# Tuning a nanobody against a PadR family regulator

The target is a PadR family transcriptional regulator from Nostocaceae.

Target sequence: MAKHQFLLSSLEQDLLTLLRSHNGFYGLEILNVINQVRSKYKIKLLTCGSLYTTLGRMETQNFITSISSKTEKTPRRRYYTISQSGEEALKLIEEYRDRLASWSK

Starting nanobody, numbered sequentially along the chain: QVQLQESGGGLVQAGGSLRLSCAASGTGFDVYSSGWYRQAPGKQREWVAGIGSRGLTTYADFVKGRFTISRDNAKNTVFLQMNSLKPEDTAVYYCNRLVKRNGEWEDPWGKGTQVTVSS

Here is the predicted structure of the unmutated complex.
Amino acid sequence: MAKHQFLLSSLEQDLLTLLRSHNGFYGLEILNVINQVRSKYKIKLLTCGSLYTTLGRMETQNFITSISSKTEKTPRRRYYTISQSGEEALKLIEEYRDRLASWSK
Amino acid sequence: QVQLQESGGGLVQAGGSLRLSCAASGTGFDVYSSGWYRQAPGKQREWVAGIGSRGLTTYADFVKGRFTISRDNAKNTVFLQMNSLKPEDTAVYYCNRLVKRNGEWEDPWGKGTQVTVSS
Repeated sequence: MAKHQFLLSSLEQDLLTLLRSHNGFYGLEILNVINQVRSKYKIKLLTCGSLYTTLGRMETQNFITSISSKTEKTPRRRYYTISQSGEEALKLIEEYRDRLASWSK
Repeated sequence: QVQLQESGGGLVQAGGSLRLSCAASGTGFDVYSSGWYRQAPGKQREWVAGIGSRGLTTYADFVKGRFTISRDNAKNTVFLQMNSLKPEDTAVYYCNRLVKRNGEWEDPWGKGTQVTVSS
């Protein structure tokens, strides 16, 4: 089955949006950022498990890339960056929404 | 190789302020993210604040609006303005940056700067 570039979950869109601005954060930093925002809007906090499951899926889909730290050798110290494919997927969603918002006859 | 140097630490009374700086040396690298961390004696290093490539800032919960991370891209420097300091903020503060140079990722740490807050 061909990939559906527009079928990003809300969390996947949030992660791509964050990584476009904070490219190169490791998982704990990502978790803290998302949960600070979610707490401000009283949204259910993201668990570590859910985050890493989603990051893993997004890496498999080539929307993000992980980078092993050279200065901290633990397996869990990985930075995440948005890939070109991830940026394109996020751009397509934003373009689609802009066209809806600016529709004219 | 990119090297980082922190400055601006020192001894300050509770309620006081300090401004930390983190300068990066070298050329030919792109900065992706920067962050401040701290480590008190006998404790693990903990994240304090981060700033992304487009300037979006984030903070650990314990900051509670007291600290502000910022940067000056022309001087390749990241700052941490620390206000309303408390004795529990006493720690060595480290700068960490994620950079890319010649297609290779580097995540250097600075040597740290001591912040001591007396009661």

Every structure and binding outcome here is a computed prediction, and nothing has been measured.

## 1. Glu104 to Arg

Problem: How does Glu104 to Arg in the binder's CDR3 affect predicted binding?

Solution: Negatively. Glu104 forms a salt bridge with the target's Lys70, while the variant has no reliable pose. Arginine probably turns that attraction into repulsion.

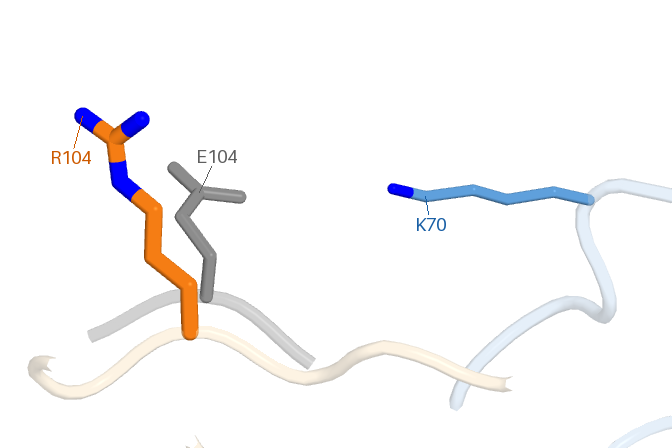
Glu104 to Arg beside Lys70, with the old side chain gray, the new one orange and target residues blue. In every panel, a dashed line is a polar contact in that particular model; a bond that most other predictions lack is treated as absent in the text.

## 2. Leu98 to Ile

Problem: What does Leu98 to Ile in CDR3 do to the modelled strength of the complex?

Solution: It weakens it. Leu98 rests against the target's Gly24 and Tyr79, and isoleucine leaves the docking uncertain. Both are hydrophobic, so shape is the likely issue.

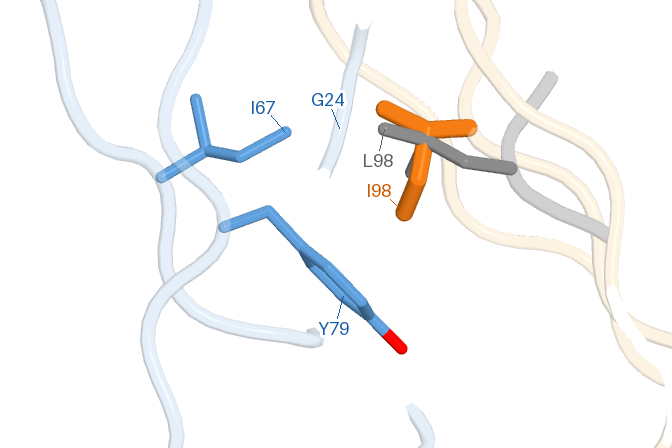
Leu98 to Ile with the target's Gly24, Ile67 and Tyr79.

## 3. Arg54 to Met

Problem: Does Arg54 to Met in CDR2 compromise predicted binding?

Solution: Yes, severely. Arg54 lies against the target's Ser21, and the variant finds no convincing placement. This polar spot may suit arginine's charged tip better than methionine.

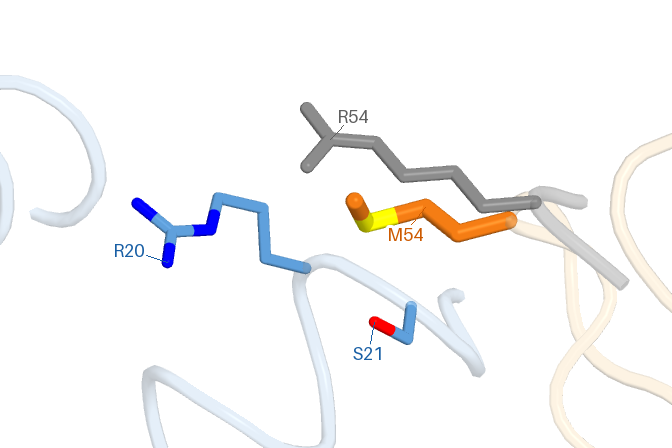
Arg54 to Met, overlaid on the earlier pose, near the target's Arg20 and Ser21.

## 4. Trp105 to Val

Problem: If only predicted improvements make the budget, does Trp105 to Val in CDR3 qualify?

Solution: No, expected binding falls sharply. Trp105 covers the target's Ile67 and Thr81, and its backbone hydrogen-bonds to Lys70. Valine yields no dependable pose, probably because it cannot span the same surface.

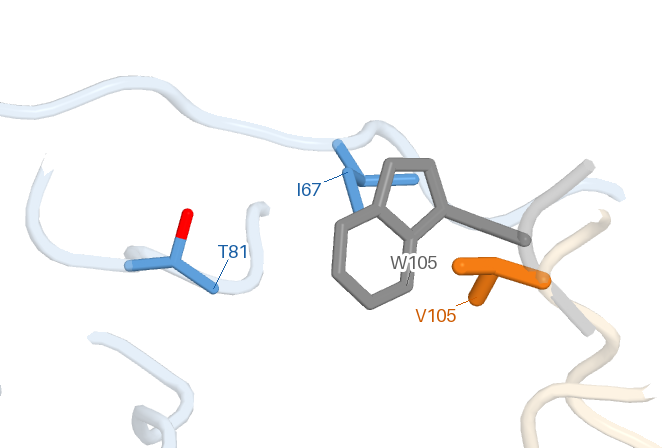
Trp105 to Val with the target's Ile67 and Thr81.

## 5. Gly52 to Ala

Problem: Does Gly52 to Ala in CDR2 undermine the best design so far?

Solution: Yes, predicted binding drops. Gly52 only grazes the target's His22, yet alanine leaves the pose unresolved. The contacts don't explain this, though the loop may need glycine's flexibility.

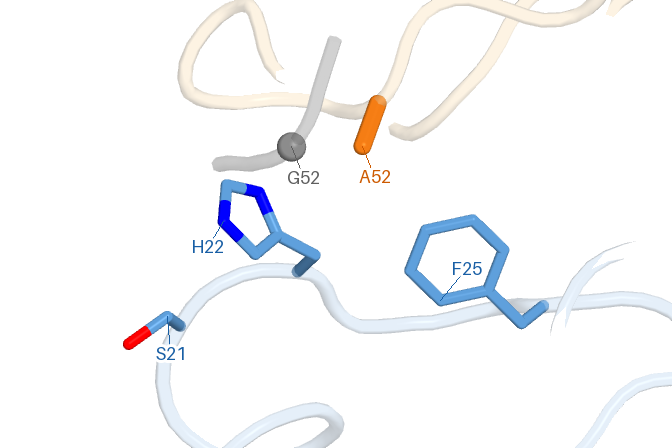
Gly52 to Ala near the target's Ser21, His22 and Phe25.

## 6. Asn96 to Phe

Problem: What is the predicted effect of Asn96 to Phe in CDR3?

Solution: Strongly negative. Asn96 sits just within reach of the target's Arg77 and Tyr79. The variant cannot be placed reliably, perhaps because the ring crowds them.

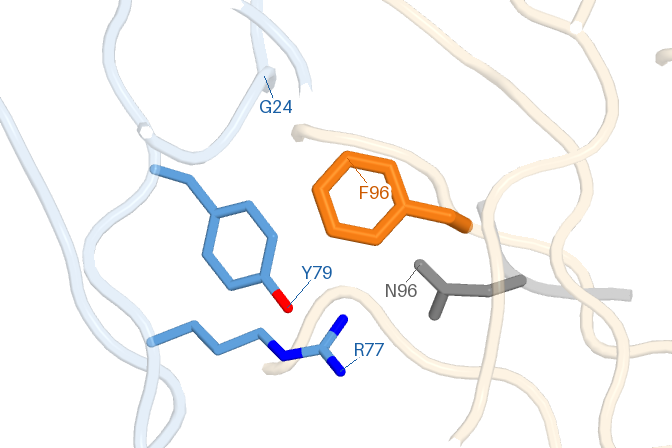
Asn96 to Phe near the target's Gly24, Arg77 and Tyr79.

## 7. Thr58 to Val and Asp107 to Val

Problem: What do Thr58 to Val in CDR2 and Asp107 to Val in CDR3 do to the complex?

Solution: They strengthen it in the prediction, and both carry forward. Thr58 touches the target's Val33, while Val58, with a methyl replacing the hydroxyl, also meets Glu29 and Asn32 on that helix. Asp107 hydrogen-bonds to the target's Ser69, Lys70, Thr71 and Tyr79. Val107 keeps packing against Ser69 and Tyr79, but hydrogen-bonds only through its backbone, to Ser69.

The binder's framework also engages more: Tyr37 hydrogen-bonds to the target's Tyr79, Arg45's backbone bonds to Arg77, and Trp47 meets Tyr26. The binder loses its Glu104 salt bridge, its Trp105 backbone bond and its Trp109 packing against the target's Thr71. The new fit apparently outweighs these losses, but neither substitution can be credited alone.

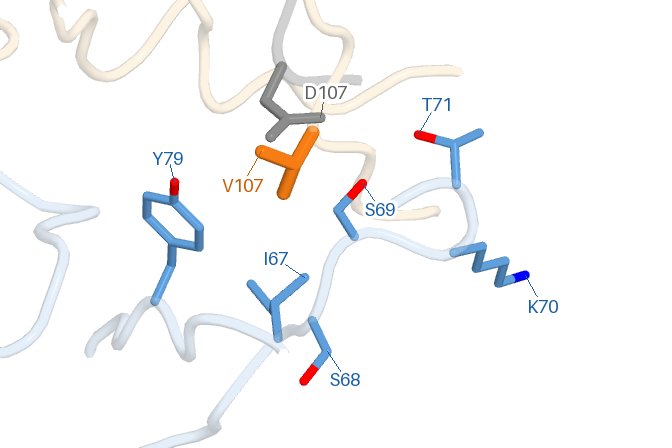
Asp107 to Val beside the target's Ile67 through Thr71 and Tyr79.

## 8. Leu56 to Ile and Asn96 to Lys

Problem: Do Leu56 to Ile in CDR2 and Asn96 to Lys in CDR3 compromise binding?

Solution: Yes, the predicted loss is large. In the best design so far, Leu56 nestles against the target's His22, Phe25 and Val33, and Asn96 hydrogen-bonds to Tyr79. The variant has no trustworthy pose, and either substitution could be responsible.

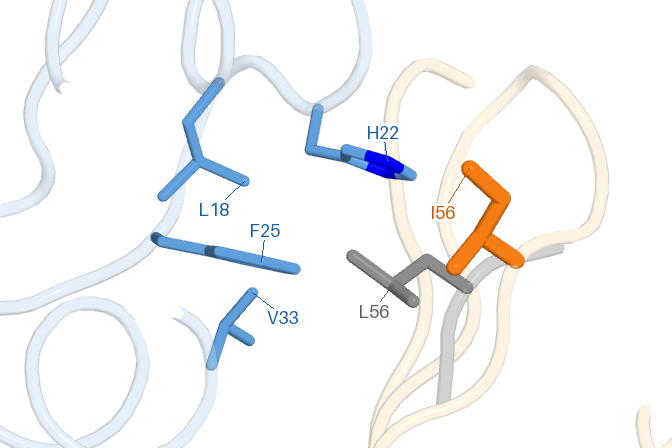
Leu56 to Ile with the target's Leu18, His22, Phe25 and Val33.

## 9. Leu56 to Val and Val58 to Leu

Problem: Do Leu56 to Val and Val58 to Leu, both in CDR2, earn a place in the budget?

Solution: No, modelled binding falls steeply. Both original residues touch the target's Val33, and exchanging them leaves no clear docking. One may now be too short or the other too long.

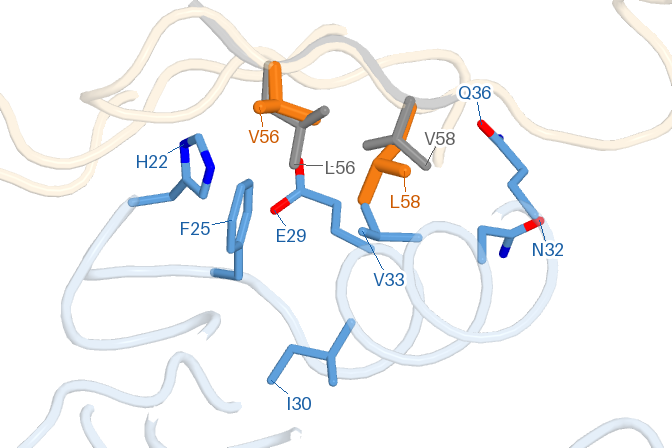
Leu56 to Val and Val58 to Leu, overlaid on the earlier pose, near the target's His22, Phe25, Glu29, Asn32 and Val33.

## 10. Leu56 to Ile

Problem: Does Leu56 to Ile on its own undermine the best design so far?

Solution: Yes, predicted binding is far weaker. Ile56 keeps the target's His22 but loses Phe25 and Val33, and the binder's Ser53 loses its hydrogen bond to the His22 backbone. Branching next to the backbone seems to spoil the fit. This substitution could by itself account for variant 8.

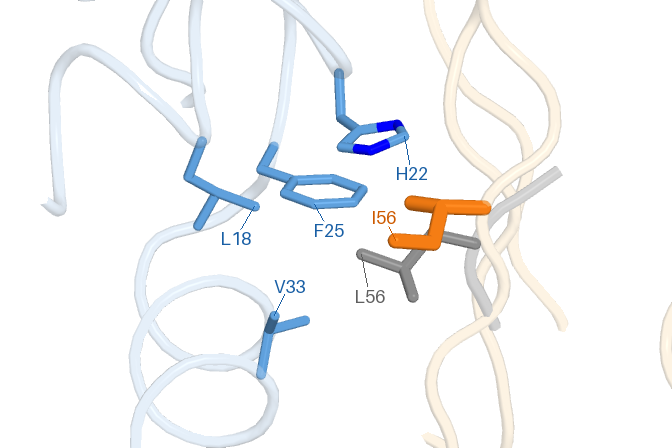
Leu56 to Ile alone, with the target's Leu18, His22, Phe25 and Val33.

## 11. Gly50 to Met and Trp105 to Asn

Problem: What is the predicted effect of Gly50 to Met in CDR2 with Trp105 to Asn in CDR3?

Solution: Very negative, with no credible pose. Methionine adds bulk where Gly50 skims the target's Glu29, and asparagine removes the ring covering Ile67 and Thr81. The latter echoes variant 4, though the effects cannot be separated.

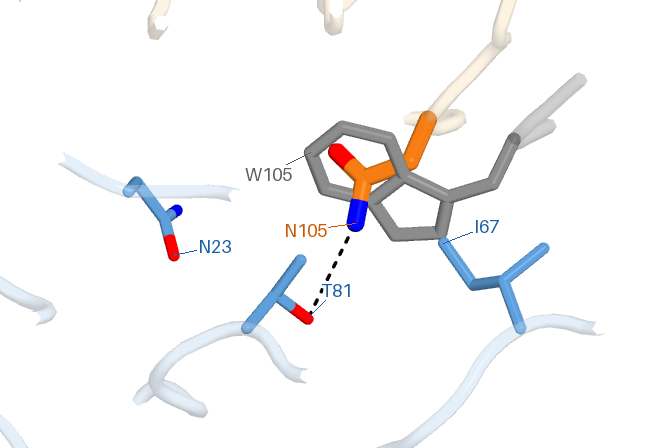
Trp105 to Asn near the target's Asn23, Ile67 and Thr81.

## 12. Leu56 to Pro

Problem: What does Leu56 to Pro do to the strength of the complex?

Solution: It greatly weakens the modelled complex, leaving its arrangement uncertain. Proline constrains the backbone and probably lacks leucine's reach across the target's His22, Phe25 and Val33.

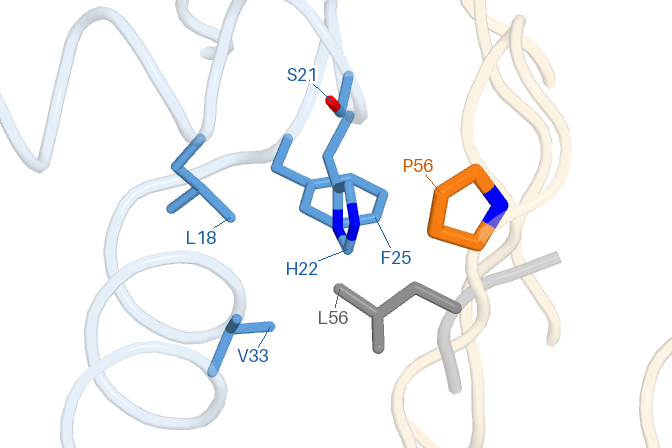
Leu56 to Pro near the target's Leu18, Ser21, His22, Phe25 and Val33.

## 13. Leu56 to Thr

Problem: Does Leu56 to Thr compromise predicted binding?

Solution: Yes, heavily, and no firm pose emerges. Threonine is shorter, polar and branched like isoleucine, a likely mismatch for the target's largely hydrophobic patch around Phe25 and Val33.

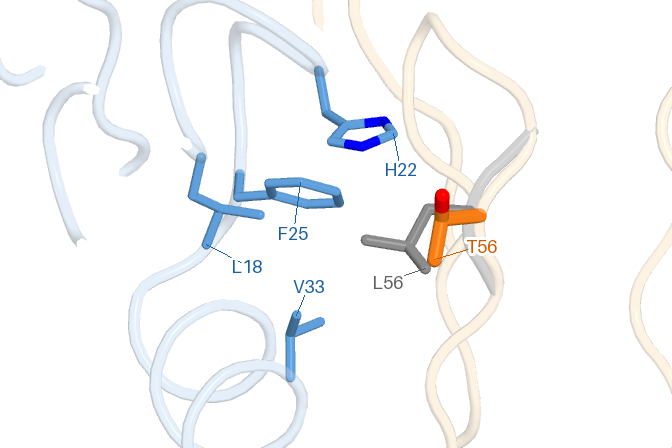
Leu56 to Thr, overlaid on the earlier pose, near the target's Leu18, His22, Phe25 and Val33.

## 14. Leu98 to Gln

Problem: Does Leu98 to Gln qualify as a predicted improvement?

Solution: No, expected binding goes down a long way. Leu98 now touches the target's Gly24 and Ile67, and glutamine gives no reliable docking. Together with variant 2, this suggests the site needs both leucine's shape and its hydrophobicity.

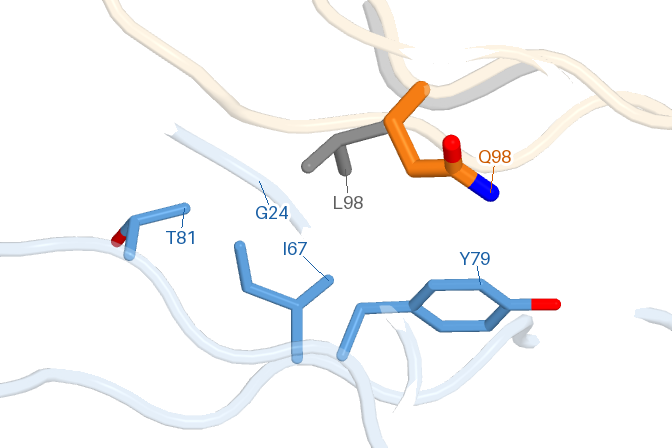
Leu98 to Gln, overlaid on the earlier pose, near the target's Gly24, Ile67, Tyr79 and Thr81.

## 15. Tyr32 to Gly

Problem: Does Tyr32 to Gly in CDR1 undermine the best design so far?

Solution: No, it builds on it: predicted binding improves, and glycine stays. Tyr32 leans on the target's Asn23, whereas Gly32 only brushes His22 and Asn23. Its neighbors gain, however. The binder's Val31 makes a backbone hydrogen bond to the target's Asn23, Ser33 meets Phe25, and Ser53 meets His22. Removing the ring may let the loops settle closer.

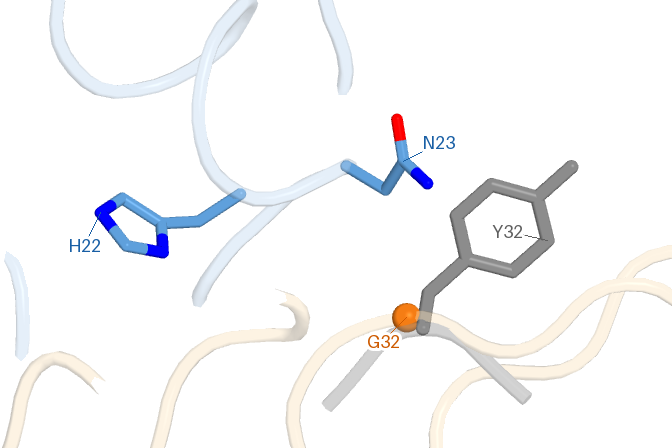
Tyr32 to Gly beside the target's His22 and Asn23.

## 16. Gly52 to Pro and Leu56 to Val

Problem: What is the predicted effect of Gly52 to Pro with Leu56 to Val, both in CDR2?

Solution: Sharply negative. Gly52 lightly touches the target's His22 and Phe25, and Leu56 contacts His22 and Val33. The variant has no settled pose. A stiffer loop, a shorter side chain or both could be the cause.

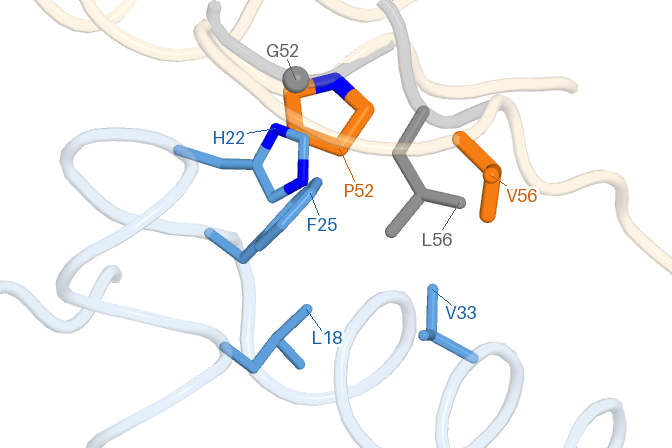
Gly52 to Pro and Leu56 to Val, overlaid on the earlier pose, near the target's Leu18, His22, Phe25 and Val33.

## 17. Ser53 to Gln

Problem: What does Ser53 to Gln in CDR2 do to the modelled complex?

Solution: It strengthens it, and the substitution is kept. Ser53 touches the target's His22 and hydrogen-bonds to its backbone. The longer Gln53 lies against Ser21 and His22 and bonds to the Asn23 backbone instead.

The binder's Ser33 now bonds to the backbones of the target's His22 and Asn23, giving up Gly24's. The binder's Val31 and Arg54 lose their backbone bonds to the target's Asn23 and His22, respectively. Glutamine's reach seems to allow a better arrangement around this loop.

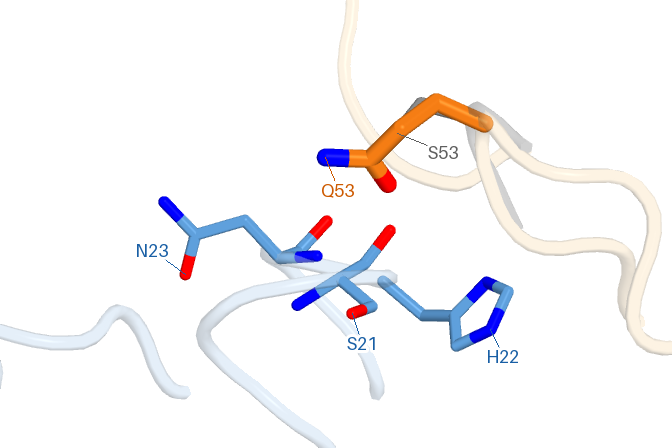
Ser53 to Gln with the target's Ser21, His22 and Asn23.

## What this target wants

The best design overall combines Tyr32 to Gly, Ser53 to Gln, Thr58 to Val and Asp107 to Val. It is predicted to bind far better than the start, with a confidently modelled interface.

Final sequence: QVQLQESGGGLVQAGGSLRLSCAASGTGFDVGSSGWYRQAPGKQREWVAGIGQRGLTVYADFVKGRFTISRDNAKNTVFLQMNSLKPEDTAVYYCNRLVKRNGEWEVPWGKGTQVTVSS

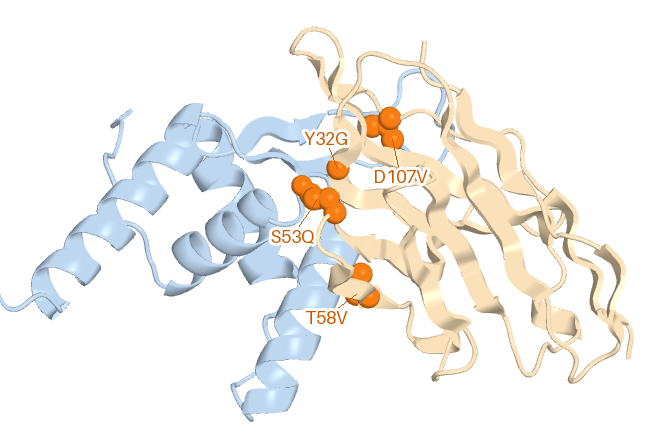
The final complex, with the target pale blue, the binder pale orange and side chains that differ from the start as orange spheres.

The predictions favor closely fitted hydrophobic side chains on the binder: Leu56 against the target's His22 and Val33, Leu98 against Gly24, Ile67 and Tyr79, and Trp105 over Ile67 and Thr81. Valines at binder positions 58 and 107 are favored as a pair.

Around the target's Ser21 to Asn23, they favor polar partners in the binder's Ser33, Gln53 and Arg54, with glycine at 32 and 52. The binder's Tyr37 and Asn96 hydrogen-bond to the target's Tyr79, while its Trp47 spreads over Tyr26, Leu28, Glu29 and Asn32.

On the binder, the predictions argue against reshaping either leucine, shrinking Trp105, putting methionine at 54, adding bulk at 52 or 96, and placing a positive charge at 104, although the original salt bridge there appears dispensable.